Designing a minibinder against an ABC-type transport auxiliary lipoprotein component

The binder covers a surface where a helix, bearing both acidic and hydrophobic side chains, lies beside a strand. The target is an ABC-type transport auxiliary lipoprotein component domain-containing protein from Gammaproteobacteria. Every structure and outcome here is computed, and none has been measured.

Target sequence: MTKLRLATFSSLATLLLWASVGVAAEDIIVDFTYERNVNIGTVVPTLKLPFFQDERGMNDPNLITADYRAQNPLAEIMRDAFIMGFSKGGVEFVESGEDMQIVGTLISSELESMDRSGVPSLRLTIRTRIELKSGGRTIWENTLFGRGTVAEEEGIAAAVNASLERTVRELLRDDYFLIEVQ

Starting binder sequence: QNDLAPESIARRERIKAYMKKKLGEYAADPEARELIRLIDAVRTNAQLEAAIPLKVQYMAKVRQ

Predicted structure:
């Protein structure tokens, strides 16, 4: 009887502990806009951009890292970032009617704290595999290394935006991608 | 757009090497060897831009 009541109380305390342990990722809002000049509209044709895959091994696709959770899946946020970057360059994606497509896969997302020239800083690195496909075959592939470093006081959403911008920029400036996509 | 600028030359040579490497997998084909020769002769950005579609069209054909 006493052990059962202690077990019941312990189960309730465990549930409360899980609730208060909600060392659950902090909720953040990622509101990204691609702002750099883009010059790809004369060489990049209309193509598809299927939903991105997430191979990071996280149980919650909205996690940026274990400590931070976005309002949408990171794979969707990244896909939207590519849509914005290509749109800035005069290229719009279509849902069908084209053979060629870009397939994105999130590989990892890692956050580190560091001191950069005396400034406490956050560095978020998102690794994204990009495959250019034609006729069902991968004709070009690269893993983009989207490293975004910001002062810690700017917050994690700023680090995410920096990482997204770097990732998109690396593709849009890749000479070999721009050759193969023609 | 300065064809003689060192950074322009370096970029052009990287792209030429890339295209020749891809075509090199088909070096038994006389058409591929001729494209490699054409690409090797590229000296300007305009020539490079003209060569790119030829490489892309060849690769699309041989991948079928």
């Amino acid at each position: 009887m006493t052990k059962l009541r202690l077990a019941t109380f312990s189960s309730l305390a465990t549930l409360l502990l899980w609730a208060s342990v909600g060392v659950a990722a902090e909720d953040i809002i990622v509101d990204f806009t691609y702002e750099r000049n883009v010059n790809i509209g004369t060489v990049v044709p209309t193509l598809k951009l299927p939903f991105f895959q997430d191979e990071r091994g996280m149980n919650d696709p909205n996690l940026i890292t274990a400590d931070y959770r976005a309002q949408n899946p990171l794979a969707e946020i990244m896909r939207d970032a590519f849509i914005m970057g290509f749109s800035k360059g005069g290229v719009e994606f279509v849902e069908s009617g084209e053979d060629m497509q870009i397939v994105g896969t999130l590989i990892s997302s890692e956050l580190e704290s560091m001191d950069r020239s005396g400034v406490p800083s956050l560095r978020l690195t998102i690794r994204t595999r990009i495959e250019l496909k034609s006729g069902g075959r991968t004709i070009w592939e690269n893993t983009l290394f989207g490293r975004g470093t910001v002062a810690e006081e700017e917050g994690i959403a700023a680090a995410v935006n920096a990482s997204l911008e770097r990732t998109v920029r690396e593709l849009l400036r890749d000479d070999y991608f721009l050759i193969e996509v023609q | 757009q300065n064809d003689l600028a060192p950074e322009s030359i370096a970029r052009r040579e990287r792209i030429k090497a890339y295209m020749k490497k891809k075509l090199g997998e088909y070096a038994a084909d006389p058409e591929a060897r001729e494209l490699i020769r054409l690409i090797d002769a590229v000296r300007t950005n305009a020539q490079l831009e003209a060569a790119i579609p030829l490489k892309v069209q060849y690769m699309a054909k041989v991948r079928q």

The target's helix presents Asp175, Tyr176, Ile179 and Glu180, its strand carries Arg137, Ile139 and Trp140, and Gln182 lies in a loop. The binder meets them with helix 1 (Arg11, Arg14, Ile15, Tyr18) and helix 3 (Ile52, Lys55, Arg63). All substitutions are in the 64-residue binder, so residues numbered above 100 belong to the target. Each round is compared with the reference, the best design so far, initially the starting binder.

Round 1. What happens with Arg14 to Gln, Ile15 to Leu and Ile52 to Leu?

Result: A large predicted loss. In the reference, Arg14 forms a salt bridge with Asp175, while both isoleucines rest against Ile179. The variant removes a charge and reshapes two hydrophobic side chains. It has no reliable modelled placement, so its contacts cannot be read.

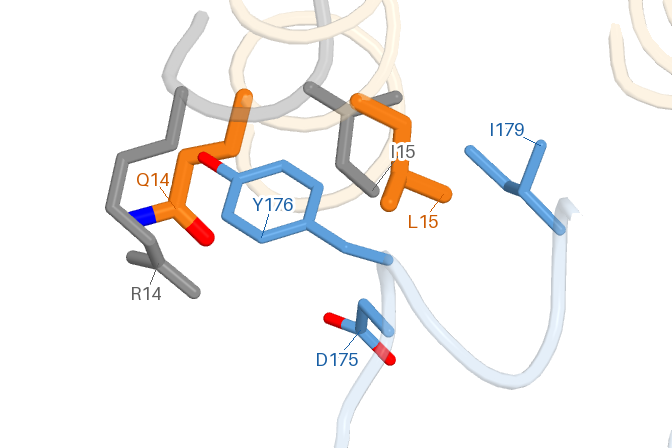
Ile15 to Leu and Arg14 to Gln near Asp175, Tyr176 and Ile179, with old side chains gray, new ones orange and target residues blue. Here and below, any dashes link polar atoms that lie close in one sampled model; the text goes by what most predictions agree on, which may be fewer bonds.

Round 2. How does the binder fare with Arg11 to Gln, Arg14 to Gln and Val56 to Met?

Result: Predicted affinity decreases sharply. Neutral glutamines cannot reproduce the two arginines' salt bridges with Asp175, and a longer side chain replaces Val56, which only grazes Ile179 and Gln182 from helix 3. Either change could matter, and the binding position becomes uncertain.

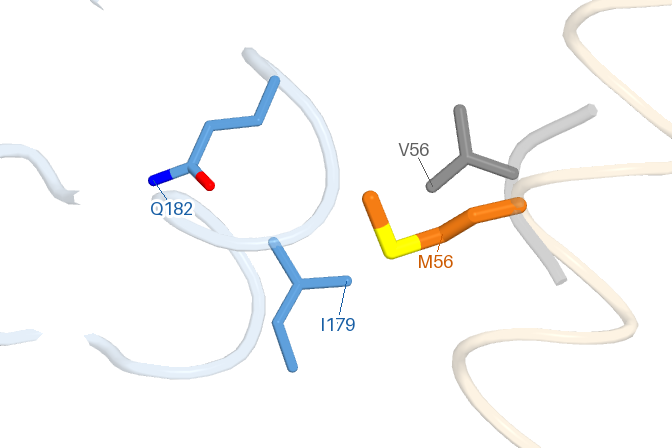
Val56 to Met beside Ile179 and Gln182.

Round 3. What follows from Arg14 to Trp, Ile15 to Leu and Lys22 to Arg, all in helix 1?

Result: This is a much poorer predicted binder. A bulky neutral ring replaces a charged partner of Asp175, which may suit that acidic spot badly. Lys22 only brushes Glu180 in the reference, and without a dependable model the role of its replacement is unknown.

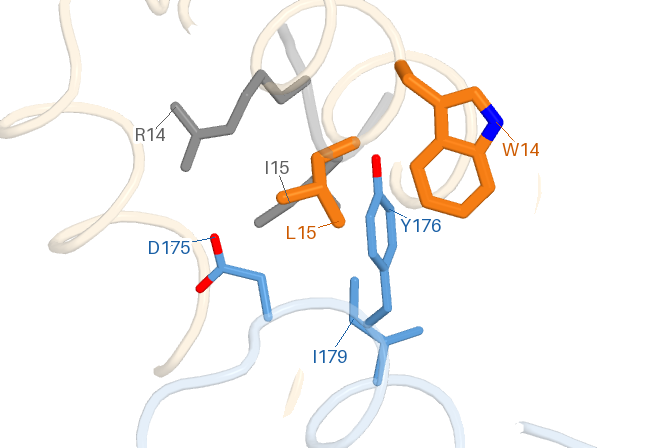
Ile15 to Leu and Arg14 to Trp near Asp175, Tyr176 and Ile179.

Round 4. What does Ile15 to Val do alone?

Result: It is expected to hurt. Ile15 lies against Asp175 and Ile179, and valine is one carbon smaller. The variant cannot be placed confidently, which suggests that this position needs enough bulk to reach the target's helix.

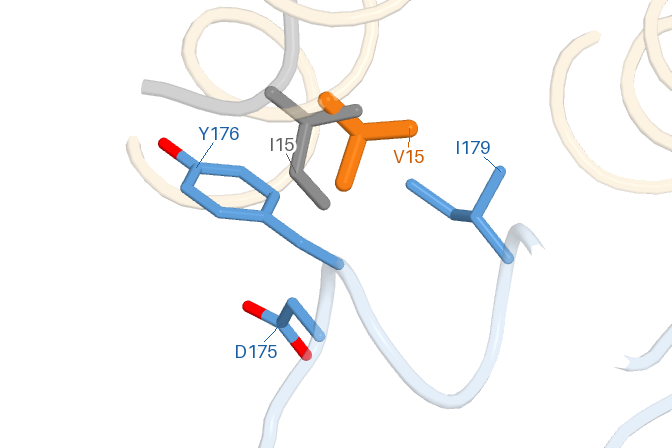
Ile15 to Val near Asp175, Tyr176 and Ile179.

Round 5. What about Ile15 to Glu, Tyr18 to Arg and Lys55 to Tyr?

Result: The predicted loss is large, and no clear binding arrangement emerges. Glutamate would bring negative charge next to Asp175 and hydrophobic Ile179. Also gone are the Tyr18 ring, which lies on Tyr176 and hydrogen-bonds to Glu180, and the Lys55 salt bridge with Glu180. Their separate costs are unknown.

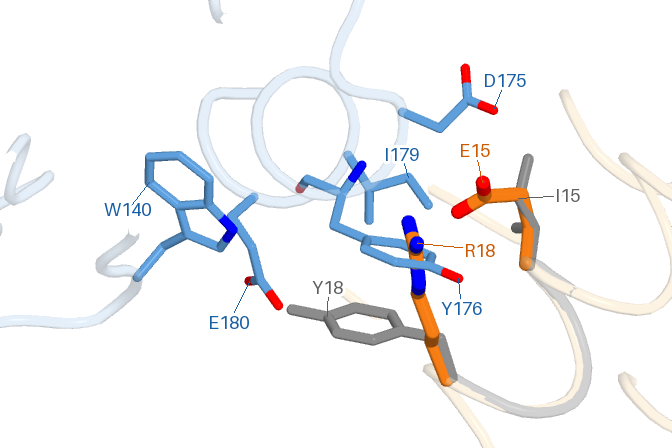
Tyr18 to Arg and Ile15 to Glu, overlaid on the reference pose, with Trp140, Asp175, Tyr176, Ile179 and Glu180.

Round 6. What does Ile15 to Leu do alone?

Result: Predicted affinity is essentially unchanged, and the reference stays. Leucine keeps the contacts with Asp175 and Ile179 and adds Tyr176. The binder's Tyr18 and Met19 now touch Ile179, and its Glu49 hydrogen-bonds to the target's Thr42, without net benefit. Leucine matches isoleucine in size, so bulk seems to matter more here than branching. This substitution alone does not explain rounds 1 and 3.

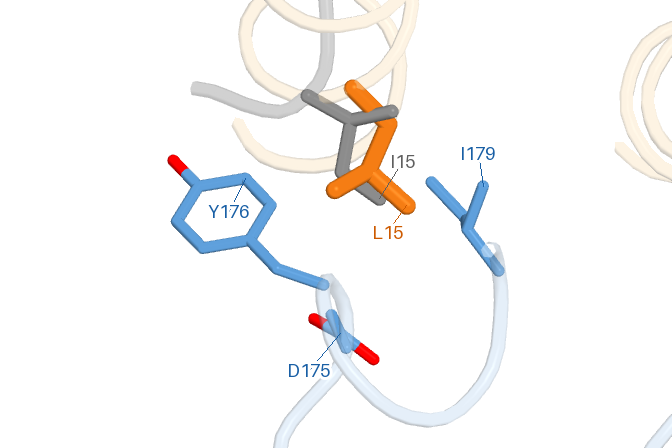
Ile15 to Leu near Asp175, Tyr176 and Ile179.

Round 7. How do Arg11 to Thr, Pro30 to Glu and Ile52 to Leu turn out?

Result: Together they are expected to hurt greatly. Threonine cannot form Arg11's salt bridge with Asp175, and leucine alters the shape presented to Ile179. Pro30, in helix 2, has no lasting target contact. The modelled placement is too uncertain to identify a cause.

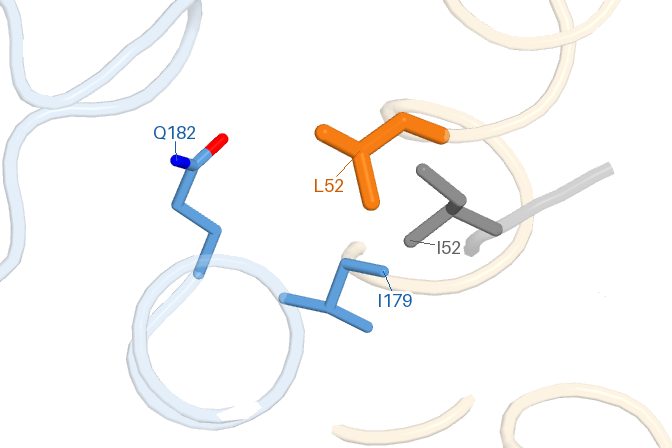
Ile52 to Leu beside Ile179 and Gln182.

Round 8. What comes of Ile15 to Val, Tyr18 to Phe and Arg63 to His?

Result: Predicted affinity falls steeply, again without a trustworthy pose. Valine is already unfavorable alone. Phenylalanine also lacks the hydroxyl for Tyr18's hydrogen bond to Glu180, and histidine is shorter than Arg63, which leans on Ile139. Either may deepen the loss.

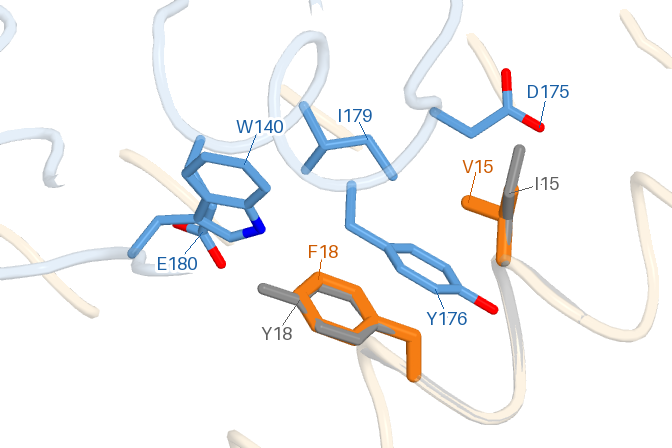
Tyr18 to Phe and Ile15 to Val, overlaid on the reference pose, with Trp140, Asp175, Tyr176, Ile179 and Glu180.

Round 9. What is the effect of Arg11 to Ala, Arg14 to Pro and Lys55 to Tyr?

Result: Predicted binding stays about level, so the reference is kept. Both salt bridges with Asp175 disappear, as Ala11 loses steady contact and Pro14 just skims Tyr176. Tyr55 trades a salt bridge with Glu180 for a hydrogen bond and lays its ring against Ile179 and Glu180. Val56 now meets Gln182, and Arg63 pairs with Glu180. Gains on helix 3 may offset losses on helix 1, and the two arginines are dispensable in this combination.

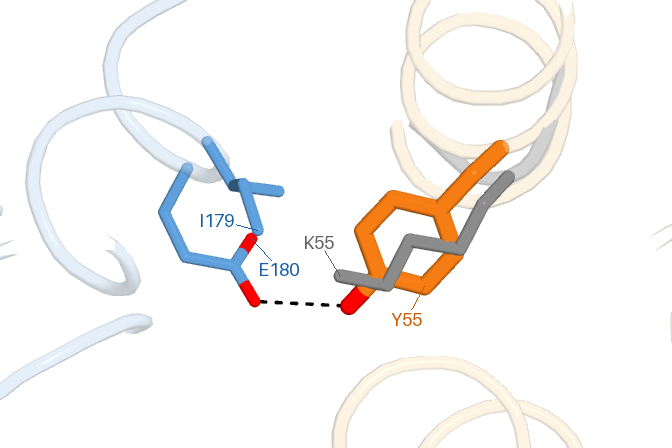
Lys55 to Tyr beside Ile179 and Glu180.

Round 10. What happens with Lys22 to Arg, Tyr26 to His and Lys55 to Tyr?

Result: A predicted gain, and this variant becomes the reference. Arg22 forms a salt bridge with Glu180 and a hydrogen bond to the Ile139 backbone. Tyr55 again covers Ile179 and bonds to Glu180, a plausible fit for a ring tipped with a hydroxyl, while Val56 meets Gln182. Position 26, in helix 1, makes no steady target contact before or after.

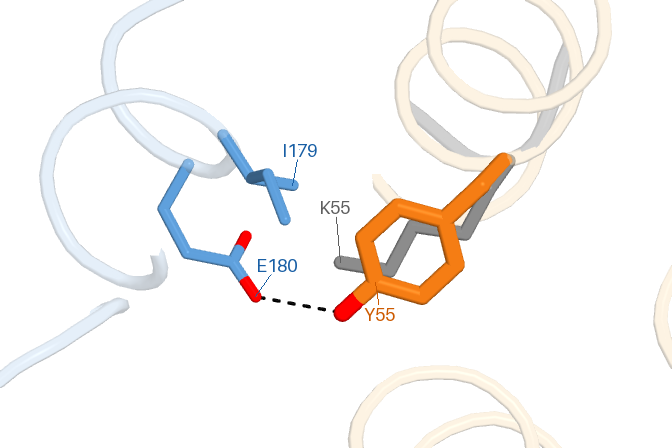
Lys55 to Tyr beside Ile179 and Glu180.

Round 11. What does Arg22 to Lys do to this reference?

Result: Predicted affinity increases, making this the new reference, with His26 and Tyr55 retained. Lysine gives up the salt bridge and backbone bond, only grazing Ile139 and Glu180, while Arg63 approaches the like-charged Arg137. These contacts do not explain the gain. The result does suggest that round 10 owes its improvement to Tyr55, His26 or both.

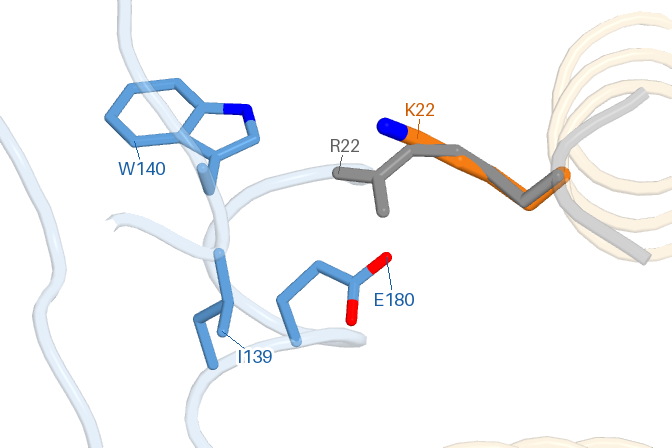
Arg22 to Lys near Ile139, Trp140 and Glu180.

Round 12. How does the binder fare with Arg14 to Val, Ile52 to Leu and Arg63 to Asn?

Result: It is a far poorer predicted binder, with no dependable placement. Arg14 has only glancing contacts in this reference, but Arg63 lies along Arg137 and Ile139 and pairs with Glu180. Short, neutral asparagine probably cannot do both jobs. Reshaping Ile52 against Ile179 may also contribute.

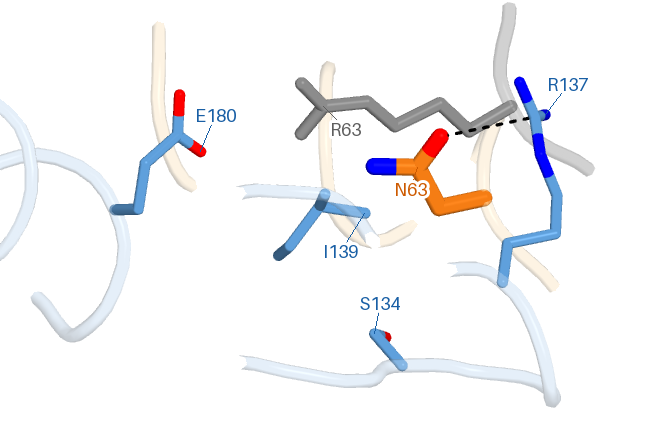
Arg63 to Asn near Ser134, Arg137, Ile139 and Glu180.

Round 13. What follows from Ser8 to Ala, Arg14 to Lys and Lys22 to Arg?

Result: A large predicted loss. Lys14 pairs with Asp175 and touches Tyr176, Arg22 pairs with Glu180, and position 8, in helix 1, still has no steady contact. Arg63 moves away from Arg137 and loses its salt bridge with Glu180. That may cost something, but the contacts do not account for so large a drop.

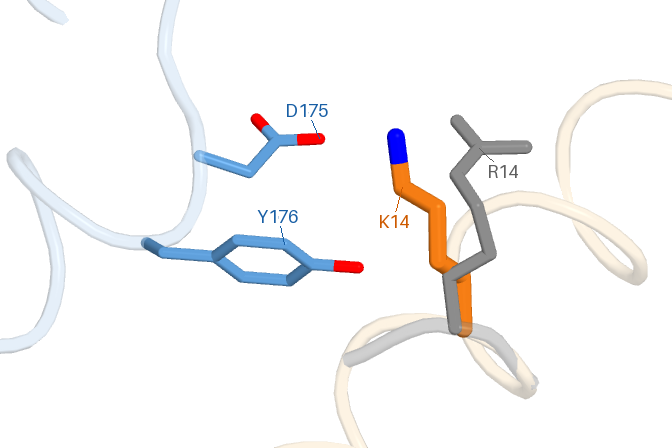
Arg14 to Lys beside Asp175 and Tyr176.

Round 14. What about Met19 to Leu, Lys22 to Arg and Pro53 to Thr?

Result: This is a better predicted binder, and all three substitutions enter the reference. Leu19, in helix 1, settles against Ile179, where methionine had no steady contact. Arg22 regains its bonds to Glu180 and the Ile139 backbone, and Arg63's charge is no longer close to Arg137. Position 53, in helix 3, remains without steady contact. Since lysine is favored at 22 in round 11, added hydrophobic packing is a likelier explanation, though Thr53 could also help.

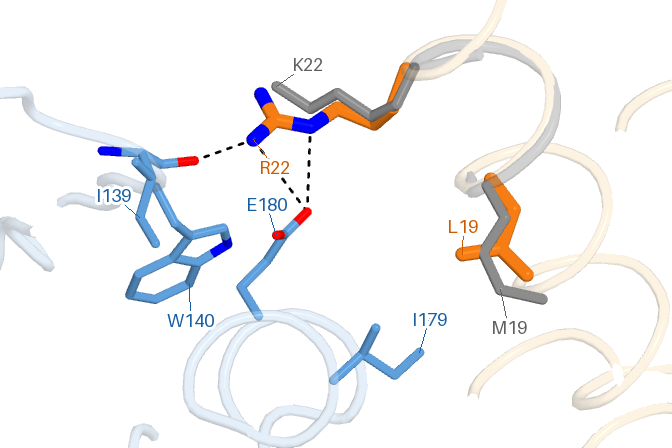
Lys22 to Arg and Met19 to Leu near Ile139, Trp140, Ile179 and Glu180.

Round 15. What comes of Arg11 to Thr, Ile15 to Pro and Ile52 to Leu?

Result: Predicted affinity drops heavily, and the pose becomes uncertain. Threonine forfeits a salt bridge with Asp175, and both isoleucines on Ile179 are replaced. Proline offers less reach and may distort helix 1.

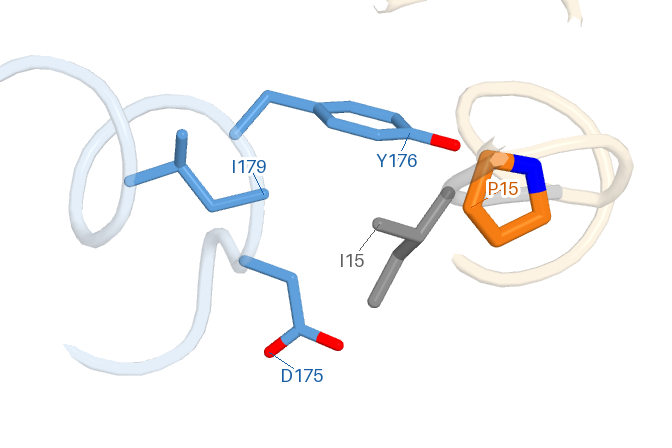
Ile15 to Pro near Asp175, Tyr176 and Ile179.

The best design comes from round 14. It is a far better predicted binder than the start and has a confidently modelled interface. It carries Met19 to Leu, Lys22 to Arg, Tyr26 to His, Pro53 to Thr and Lys55 to Tyr.

Final binder sequence: QNDLAPESIARRERIKAYLKKRLGEHAADPEARELIRLIDAVRTNAQLEAAITLYVQYMAKVRQ

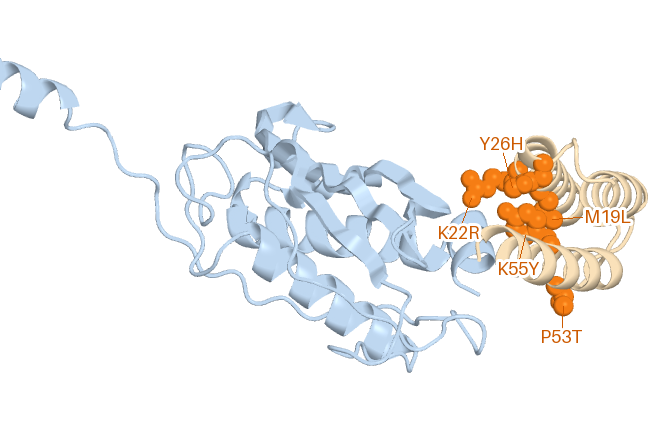
The final complex, with the target pale blue, the binder pale orange and side chains that differ from the start as orange spheres.

The predictions favor hydrophobic cover around the target's Ile179, supplied by isoleucine or leucine at binder position 15, together with Leu19, Ile52 and Tyr55, while Val56 rests on Gln182. They favor tyrosines at 18 and 55, which combine packing with hydrogen bonds to Glu180, and a long, positive Arg63 spanning Glu180 and the strand. Arg11 complements Asp175 but is not always required, and the choice between arginine and lysine at 22 may depend on neighboring residues.

The clearest thing to avoid is shrinking position 15. Glutamate or proline there, Ile52 to Leu, and replacements of Tyr18 or Arg63 appear only in large predicted losses, although none is tested alone. Extra salt bridges by themselves are no guarantee of a predicted gain.